# Nanobody substitutions against a PTS EIIB type-3 domain-containing protein

The target is a PTS EIIB type-3 domain-containing protein from the Terrabacteria group.

Target sequence: MNILLVCAAGLSTSLLVNKMKASLTEEQKGWRIEAHPIAETADFINDFDVILLGPQVGHKLNAVKKDFESYNKPIAVINPVDYGMGRGKEVVEFAAKLYREQ

Starting nanobody, numbered sequentially along the chain: QVQLVESGGGSVQAGGSLRLSCAASGKGIRVIRFGWFRQAPGKEREGVAALFADDGIRYYADSVKGRFTVSLDNAKNTVYLQMNSLKPEDTALYYCAAEVLDEGDTDPENSTDYWGQGTQVTVSA

This is the structural model for those sequences.
Amino acid sequence: MNILLVCAAGLSTSLLVNKMKASLTEEQKGWRIEAHPIAETADFINDFDVILLGPQVGHKLNAVKKDFESYNKPIAVINPVDYGMGRGKEVVEFAAKLYREQ
Amino acid sequence: QVQLVESGGGSVQAGGSLRLSCAASGKGIRVIRFGWFRQAPGKEREGVAALFADDGIRYYADSVKGRFTVSLDNAKNTVYLQMNSLKPEDTALYYCAAEVLDEGDTDPENSTDYWGQGTQVTVSA
Repeated sequence: MNILLVCAAGLSTSLLVNKMKASLTEEQKGWRIEAHPIAETADFINDFDVILLGPQVGHKLNAVKKDFESYNKPIAVINPVDYGMGRGKEVVEFAAKLYREQ
Repeated sequence: QVQLVESGGGSVQAGGSLRLSCAASGKGIRVIRFGWFRQAPGKEREGVAALFADDGIRYYADSVKGRFTVSLDNAKNTVYLQMNSLKPEDTALYYCAAEVLDEGDTDPENSTDYWGQGTQVTVSA
């Protein structure tokens, strides 16, 4: 499963991605986790299964859902405290749940 | 070795206020993030608020936004949670968490997470 984080560029996002990768289990080996600027979503969305917005761009959720609804991929905002505390395992679990329940 | 000690919990009527404190102790450490979490009986632990110490950016759960404020006293290595307009659904055991680096270490991947023992908050209808 491939997870795309879209956000404003910044250190907080890079740290979260690293913690997410470090939390991956043997069953999740080979999962891709990448962060890209929200403006580049169209360039990457085809390569990913789940789209997560950082809380700083969370107000754009409805616009992003509308723009990419034809892709039939789950799009949601990361829990602000999980993002703020760098809780990589919890964000991976959130993405996995979204994918299973679509 | 870092210890986190919460205080300020207690019982209050709905609409009331409480202020939680969490003091981080240890030699040669720098706290880079503080967080408040809570767990009600029979429920999963949830994040309440977080603060990034270097830039002061604060994060809140939607359920507490506008009512709770997280703040930091760097001189005391102490984080606070001001809880206003309390509701019965805020009843929980509240935990402090901190992400800590050794003093002088600039690589955040070398950080360690610490948790407090928790302090009880009870809000009566």

All structures and binding outcomes here come from computational prediction, not from experiment.

## CDR3 and CDR1 beside the target's helices

The first mutant carries E109->S in CDR3, where the glutamate hydrogen-bonds to the target's N18. Predicted affinity is about unchanged, and the starting design remains the parent. The serine makes no lasting contact with the target, which suggests that the hydrogen bond is worth little.

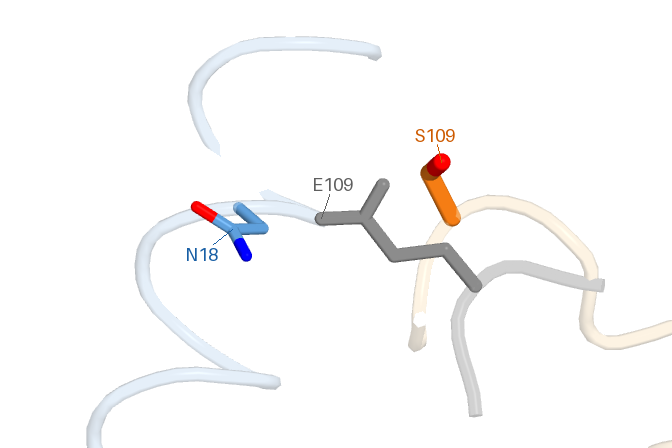
E109->S beside the target's N18, with the old side chain in gray, the new one in orange and target residues in blue. Throughout, dashed lines are the polar contacts of just the one model drawn; the description keeps to bonds found in a majority of the models.

In CDR1, R33 hydrogen-bonds to the backbone of the target's G84 and rests against M85. With R33->D, predicted affinity decreases, so the parent stays. The mutant cannot be placed reliably on the target. A plausible reason is that aspartate's charged side chain cannot donate a hydrogen bond to a backbone carbonyl.

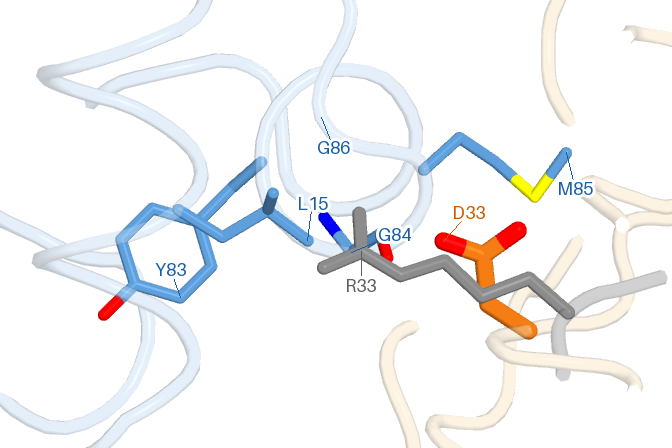
R33->D with the target's L15, Y83, G84, M85 and G86.

Two CDR3 substitutions come together in E99->N and P108->I. E99 forms a salt bridge with the target's K19, and P108 lies against L15. Predicted affinity is much higher, and this mutant becomes the parent. N99 only grazes K19, while I108 keeps the L15 contact. The salt bridge appears dispensable, and isoleucine may cover the hydrophobic leucine better, but neither substitution can be credited alone.

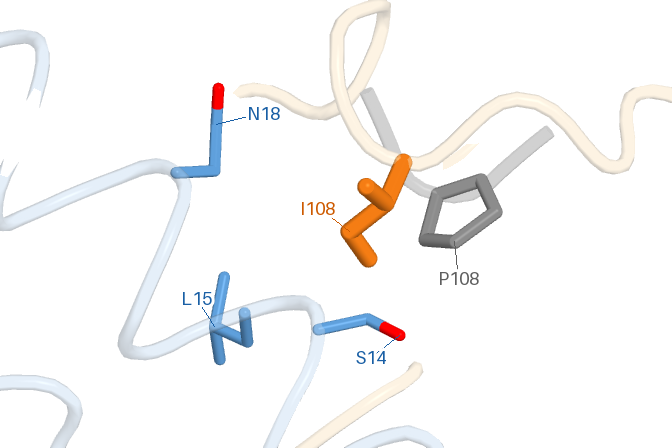
P108->I near the target's S14, L15 and N18, with the old binder overlaid on the new pose.

## The surface around L15 and M85

A50->I in CDR2 is paired with N99->Y. The alanine sits against the target's G84 and M85, and the asparagine brushes K19. Predicted affinity decreases sharply, and both are discarded. I50 additionally reaches the target's V81, while Y99 touches L15, K19 and M85 and hydrogen-bonds to the M85 backbone. However, the binder's R33 trades its L15 and M85 contacts for a hydrogen bond to S12, and its F52 leaves L15. The added bulk probably displaces useful packing.

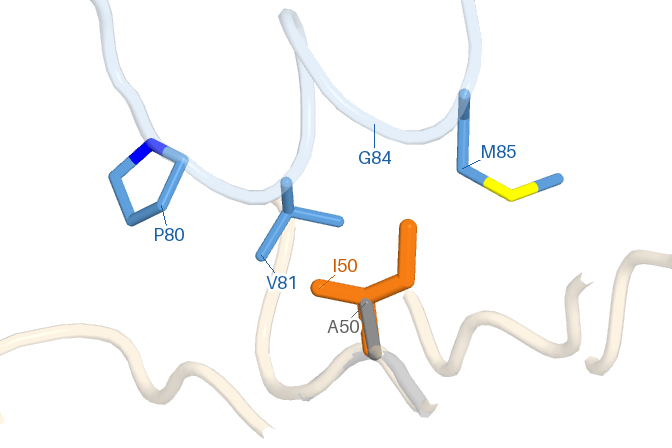
A50->I among the target's P80, V81, G84 and M85, with the old binder overlaid on the new pose.

N99->T again replaces the asparagine near the target's K19, this time with D113->A, at a CDR3 position that has no regular target contact. The pair is predicted to be very harmful and is dropped. T99 just reaches the target's M85, A113 stays clear, and the binder's F52 loses L15. These small shifts hardly explain so large an effect.

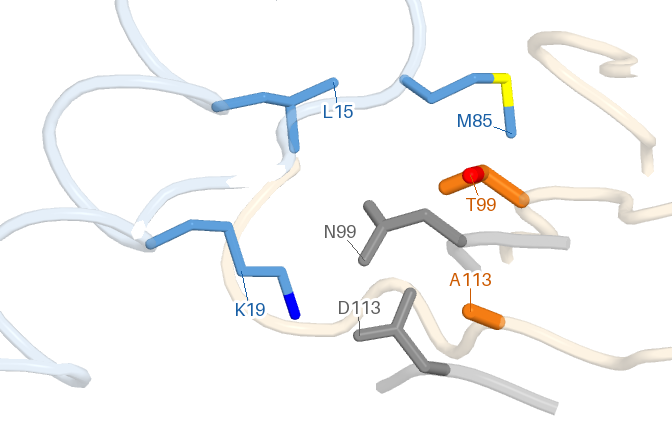
N99->T and D113->A with the target's L15, K19 and M85.

D54 in CDR2 lies against the target's L11, and I108 against L15. For D54->S with I108->R, predicted affinity is lower, so the parent is kept. S54 loses its contact, and R108 only skims the target's L15 and K19. Both leucines appear less well covered, and a positive side chain is probably a poor neighbor for lysine.

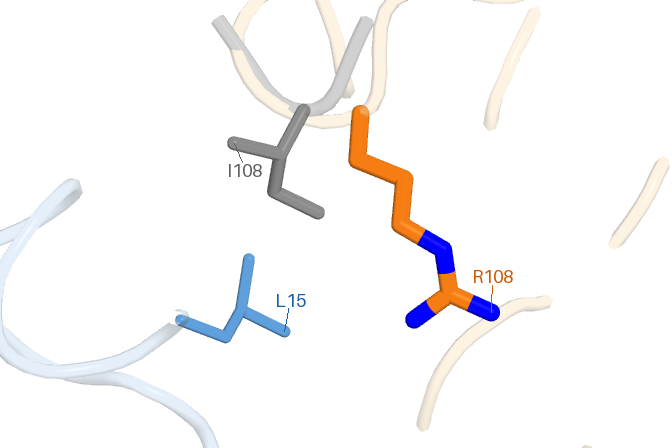
I108->R beside the target's L15, with the old binder overlaid on the new pose.

R33->N changes an arginine that, in the present parent, touches the target's L15 and M85 but lacks its original bond to G84. Predicted affinity increases, making this the new parent. N33 hydrogen-bonds to the G84 backbone and contacts M85. The binder also gains hydrogen bonds from Y59 to the target's S12 and from N99 to the M85 backbone. A short, neutral amide seems to fit here while supplying the donor that aspartate lacks.

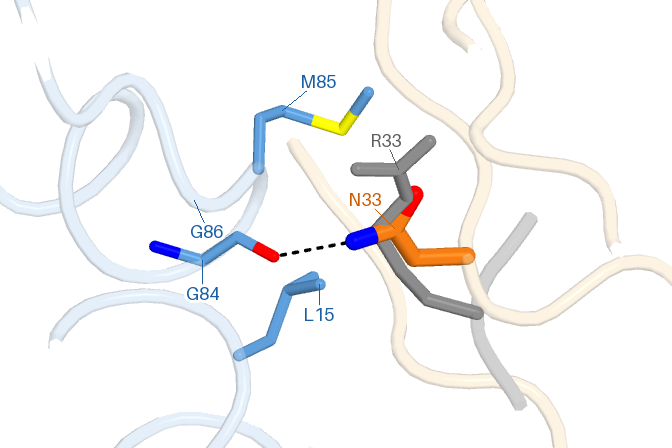
R33->N with the target's L15, G84, M85 and G86.

A53->L, at a CDR2 position that does not engage the target, is combined with E109->S, where the glutamate now leans on the target's N18. Predicted affinity is higher, and both substitutions enter the parent. L53 makes no direct contact, and S109 stays against N18. The binder's I108 extends to the target's L11, while Y59 loses its bond to S12. Wider hydrophobic coverage may account for the gain. E109->S alone was neutral, which hints at an indirect role for L53, but that was in a different parent.

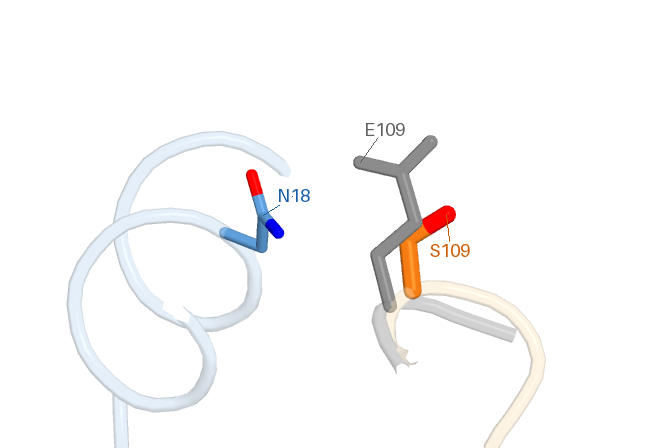
E109->S next to the target's N18.

## CDR1 and the edges of the site

N33->V and F34->M alter adjacent CDR1 residues. N33 bonds to the target's G84 backbone and touches M85, which F34 meets only lightly. Predicted affinity is far lower, and the parent stands. V33 and M34 keep similar M85 contacts, but the bonds from binder positions 33 and 99 to the target's backbone disappear, as does the packing of A50 on G84 and D54 on L11. New contacts elsewhere apparently cannot compensate. Valine's lack of a side-chain donor is one likely cause.

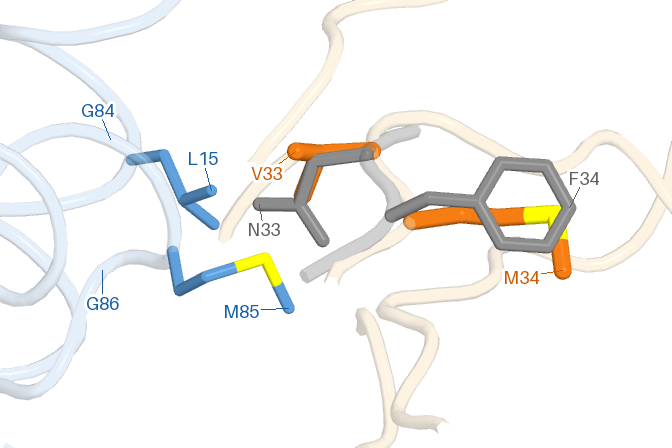
N33->V and F34->M near the target's L15, G84, M85 and G86.

N33->R puts arginine back in place of the G84-bonding asparagine, together with Y59->D in CDR2, whose tyrosine spans the target's P55, P80, Y83 and G84. Predicted affinity decreases greatly, so neither is retained. No dependable bound arrangement emerges. Arginine was already less favorable at 33, and exchanging a broad aromatic ring for a small charge on a largely nonpolar patch probably adds to the loss.

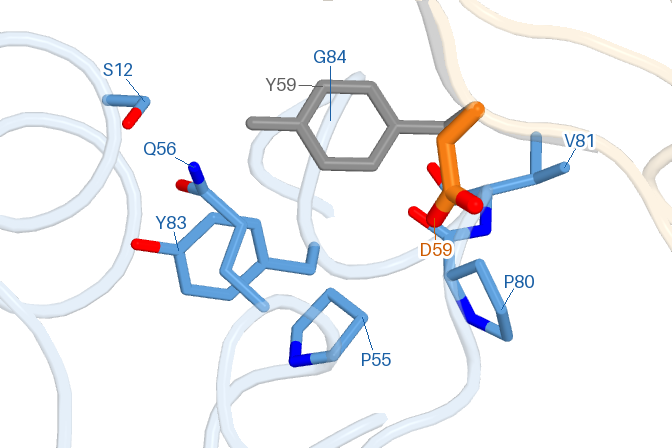
Y59->D with the target's P55, Q56, P80, Y83 and G84, the mutant being overlaid on the earlier design's pose.

S109->K lengthens and charges the side chain resting on the target's N18. The substitution is predicted to be harmless but offers no gain, so serine stays. Lysine keeps the N18 contact. With acidic, neutral and basic residues all tolerated, this position seems undemanding.

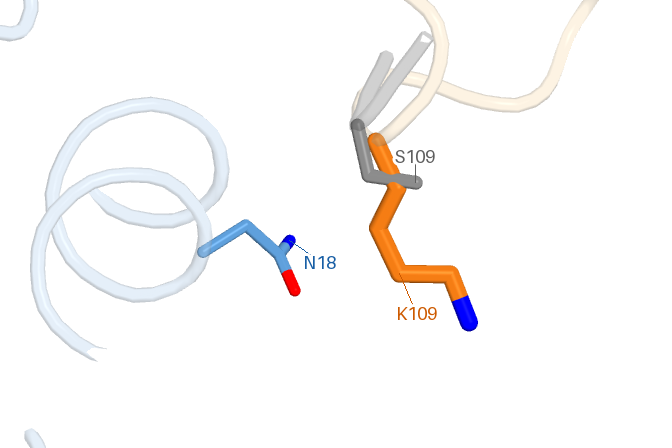
S109->K alongside the target's N18.

G35 in CDR1 has only a glancing contact with the target's M85. G35->S is predicted to be strongly harmful and is not adopted. The serine has no persistent target contact, the binder's N33 loses both G84 and M85, and its F37 loses V81. Fresh contacts form with the target's L11, S12 and L15. Even a small side chain here probably shifts the binder off its seat around M85.

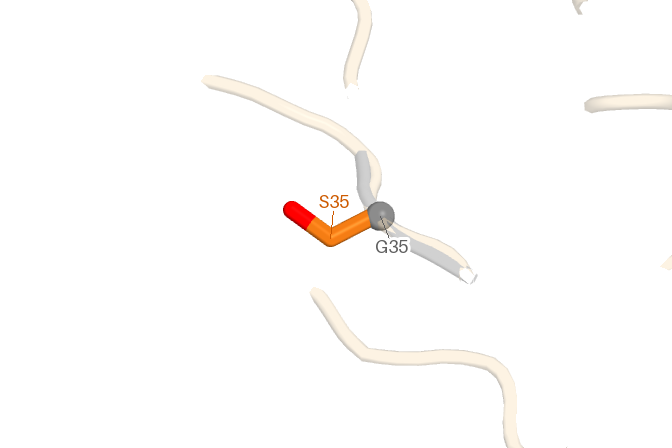
G35->S, with the old binder overlaid on the new pose and no target residue near enough to be drawn.

The next mutant combines N33->A with F34->I, replacing the asparagine bonded to the target's G84 and the phenylalanine that brushes M85. Predicted affinity decreases, and the parent is unchanged. Both new residues still meet M85, and the binder's D113 gains a salt bridge with the target's R87. Yet positions 33 and 99 again lose their bonds to the target's backbone, and F52 leaves L15. This supports a role for the asparagine, though position 34 has also changed.

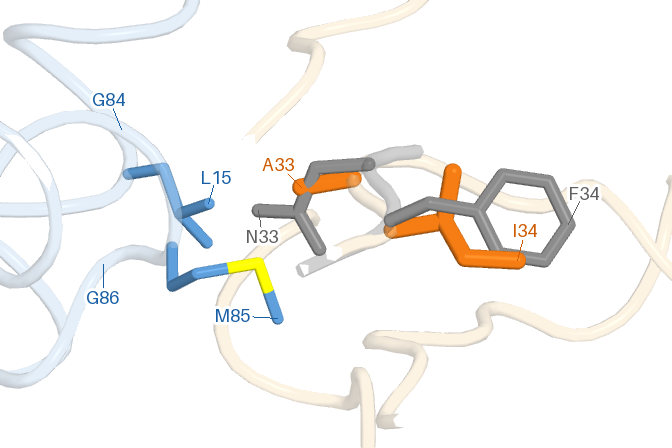
N33->A and F34->I with the target's L15, G84, M85 and G86.

## CDR2 and its neighbors

I57 in CDR2 just reaches the target's Q56, and A98 in CDR3 just reaches M85. With I57->H and A98->Y, predicted affinity is much lower, and the mutant is set aside. Neither new residue holds a target contact. The binder's Y59 gains a hydrogen bond to Q56, but N99 loses its bond to M85 and framework W115 parts from the target's R87. The bulky tyrosine may disturb the base of CDR3, although its effect is not isolated.

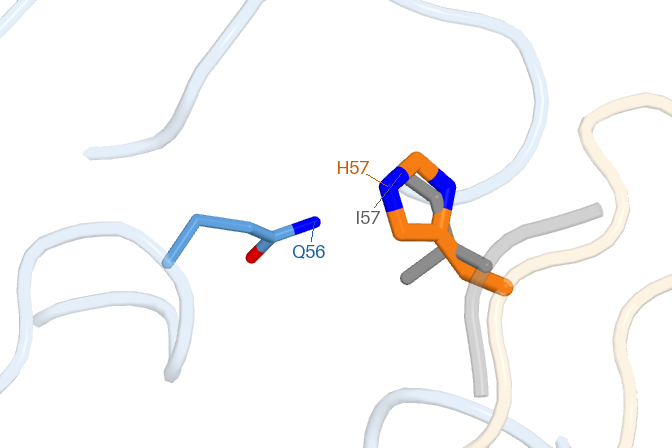
I57->H near the target's Q56.

A50->S and A97->S add hydroxyls to a CDR2 alanine against the target's G84 and M85 and a CDR3 alanine at the fringe of M85. Together they are predicted to be harmful, so both alanines stay. The serines preserve those contacts, while the binder's F52 loses L15 and Y59 bonds to Q56. Burying polar groups beside methionine may carry a cost.

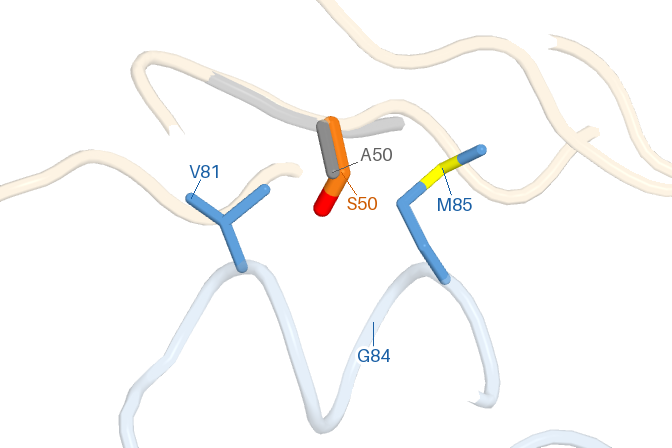
A50->S facing the target's V81, G84 and M85.

F52 in CDR2 covers the target's L11, S12 and L15, and I108 shares both leucines. F52->L with I108->P brings a large decrease in predicted affinity, and the parent holds. P108 still touches both leucines, but L52 contacts only S12 and G84, and Y59 bonds to Q56. Losing the aromatic cover probably matters, and the return to proline may contribute too.

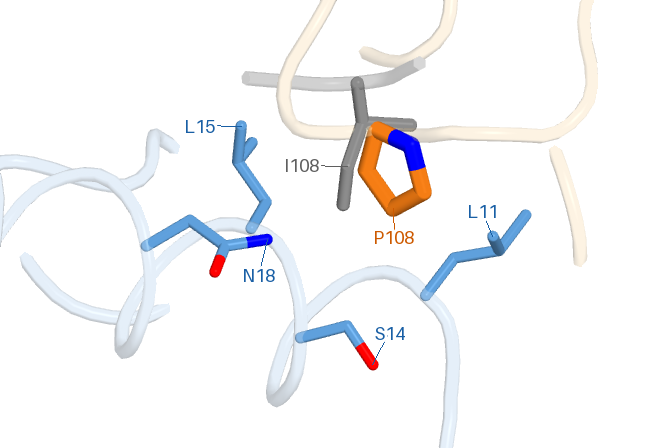
I108->P with the target's L11, S14, L15 and N18.

D54->T alone replaces the aspartate against the target's L11. Predicted affinity is lower, so aspartate remains. Threonine still touches L11, and the binder's Y59 gains a hydrogen bond to S12. The contacts do not explain the loss; aspartate may help shape the CDR2 turn.

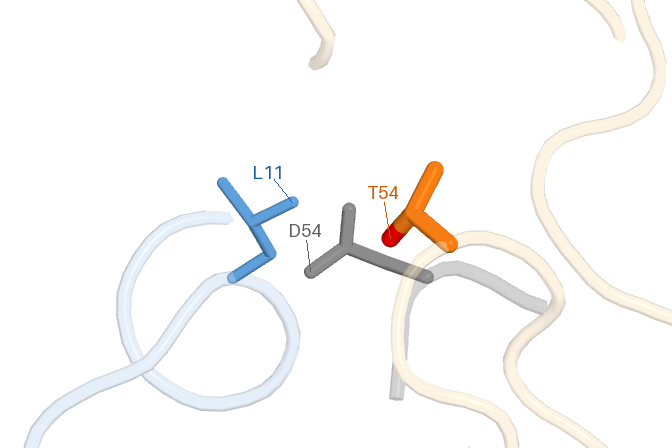
D54->T beside the target's L11.

G35->M and I57->K change residues that lightly touch the target's M85 and Q56, respectively. Predicted affinity decreases steeply, and the pair is rejected. Both new side chains meet their partners more fully, and contacts appear at the target's L11 and G84. However, the binder's N33 loses M85, and F37 loses V81 and R87. The resemblance to G35->S suggests a shortage of room at position 35.

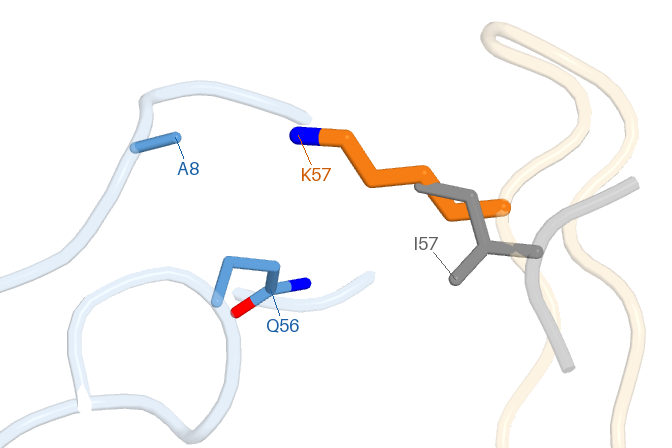
I57->K with the target's A8 and Q56.

I57->M swaps the isoleucine that skims the target's Q56 for a more flexible nonpolar residue. Predicted affinity is essentially the same, and the parent is retained. Methionine touches Q56 just as lightly, consistent with a peripheral position.

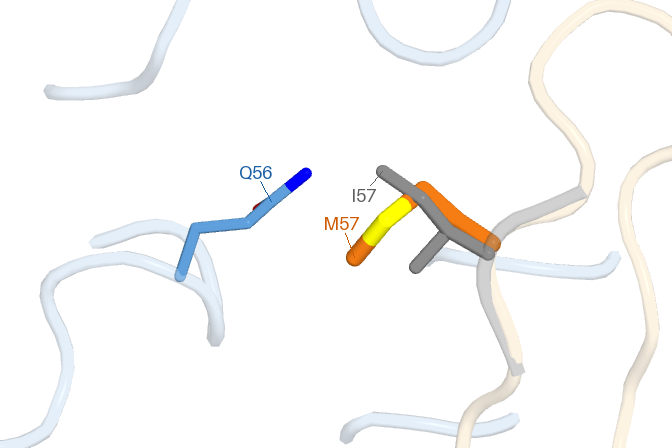
I57->M next to the target's Q56.

## The whole interface

The best design carries R33->N, A53->L, E99->N, P108->I and E109->S. Its predicted affinity is far higher than that of the starting nanobody, and its interface is modelled with confidence.

Final sequence: QVQLVESGGGSVQAGGSLRLSCAASGKGIRVINFGWFRQAPGKEREGVAALFLDDGIRYYADSVKGRFTVSLDNAKNTVYLQMNSLKPEDTALYYCAANVLDEGDTDISNSTDYWGQGTQVTVSA

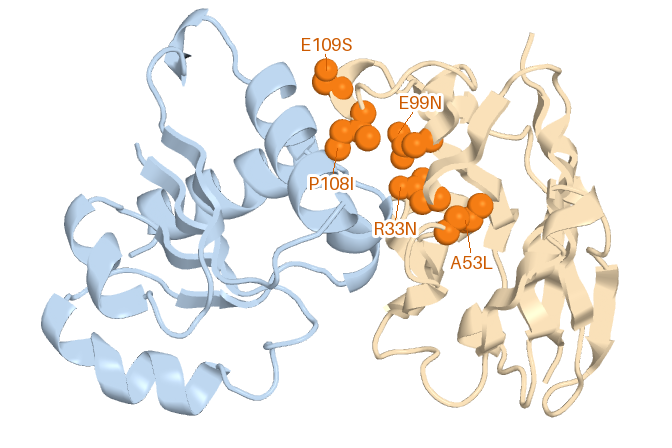
The final complex, with the target in pale blue, the binder in pale orange and side chains that differ from the start as orange spheres.

The predictions favor a close fit around the target's G84 and M85. Binder N33 and N99 supply neutral amides that hydrogen-bond to this backbone, with the evidence clearest for N33. Glycine at 35 and alanine at 50 appear to leave the room needed. Framework F37 lies against the target's V81, M85 and R87, and W115 against R87, though neither was varied.

On the target's L11 and L15, the favored arrangement is aromatic F52 with hydrophobic I108, flanked by D54. Another aromatic residue, Y59, covers the target's P55, P80, Y83 and G84. Binder S111, also never varied, hydrogen-bonds to the target's K19, where a salt bridge seems unnecessary. Position 109 tolerates varied side chains, and 57 accepts methionine as well as isoleucine.

The predictions argue against aspartate at 33, a side chain at 35 and threonine at 54. Less directly, from paired substitutions, they disfavor nonpolar residues at 33, added bulk or hydroxyls around the target's M85, arginine at 108 and removal of the rings at 52 and 59. Above all, they favor preserving the fit on the target's G84, M85 and L15 over adding contacts that disturb it.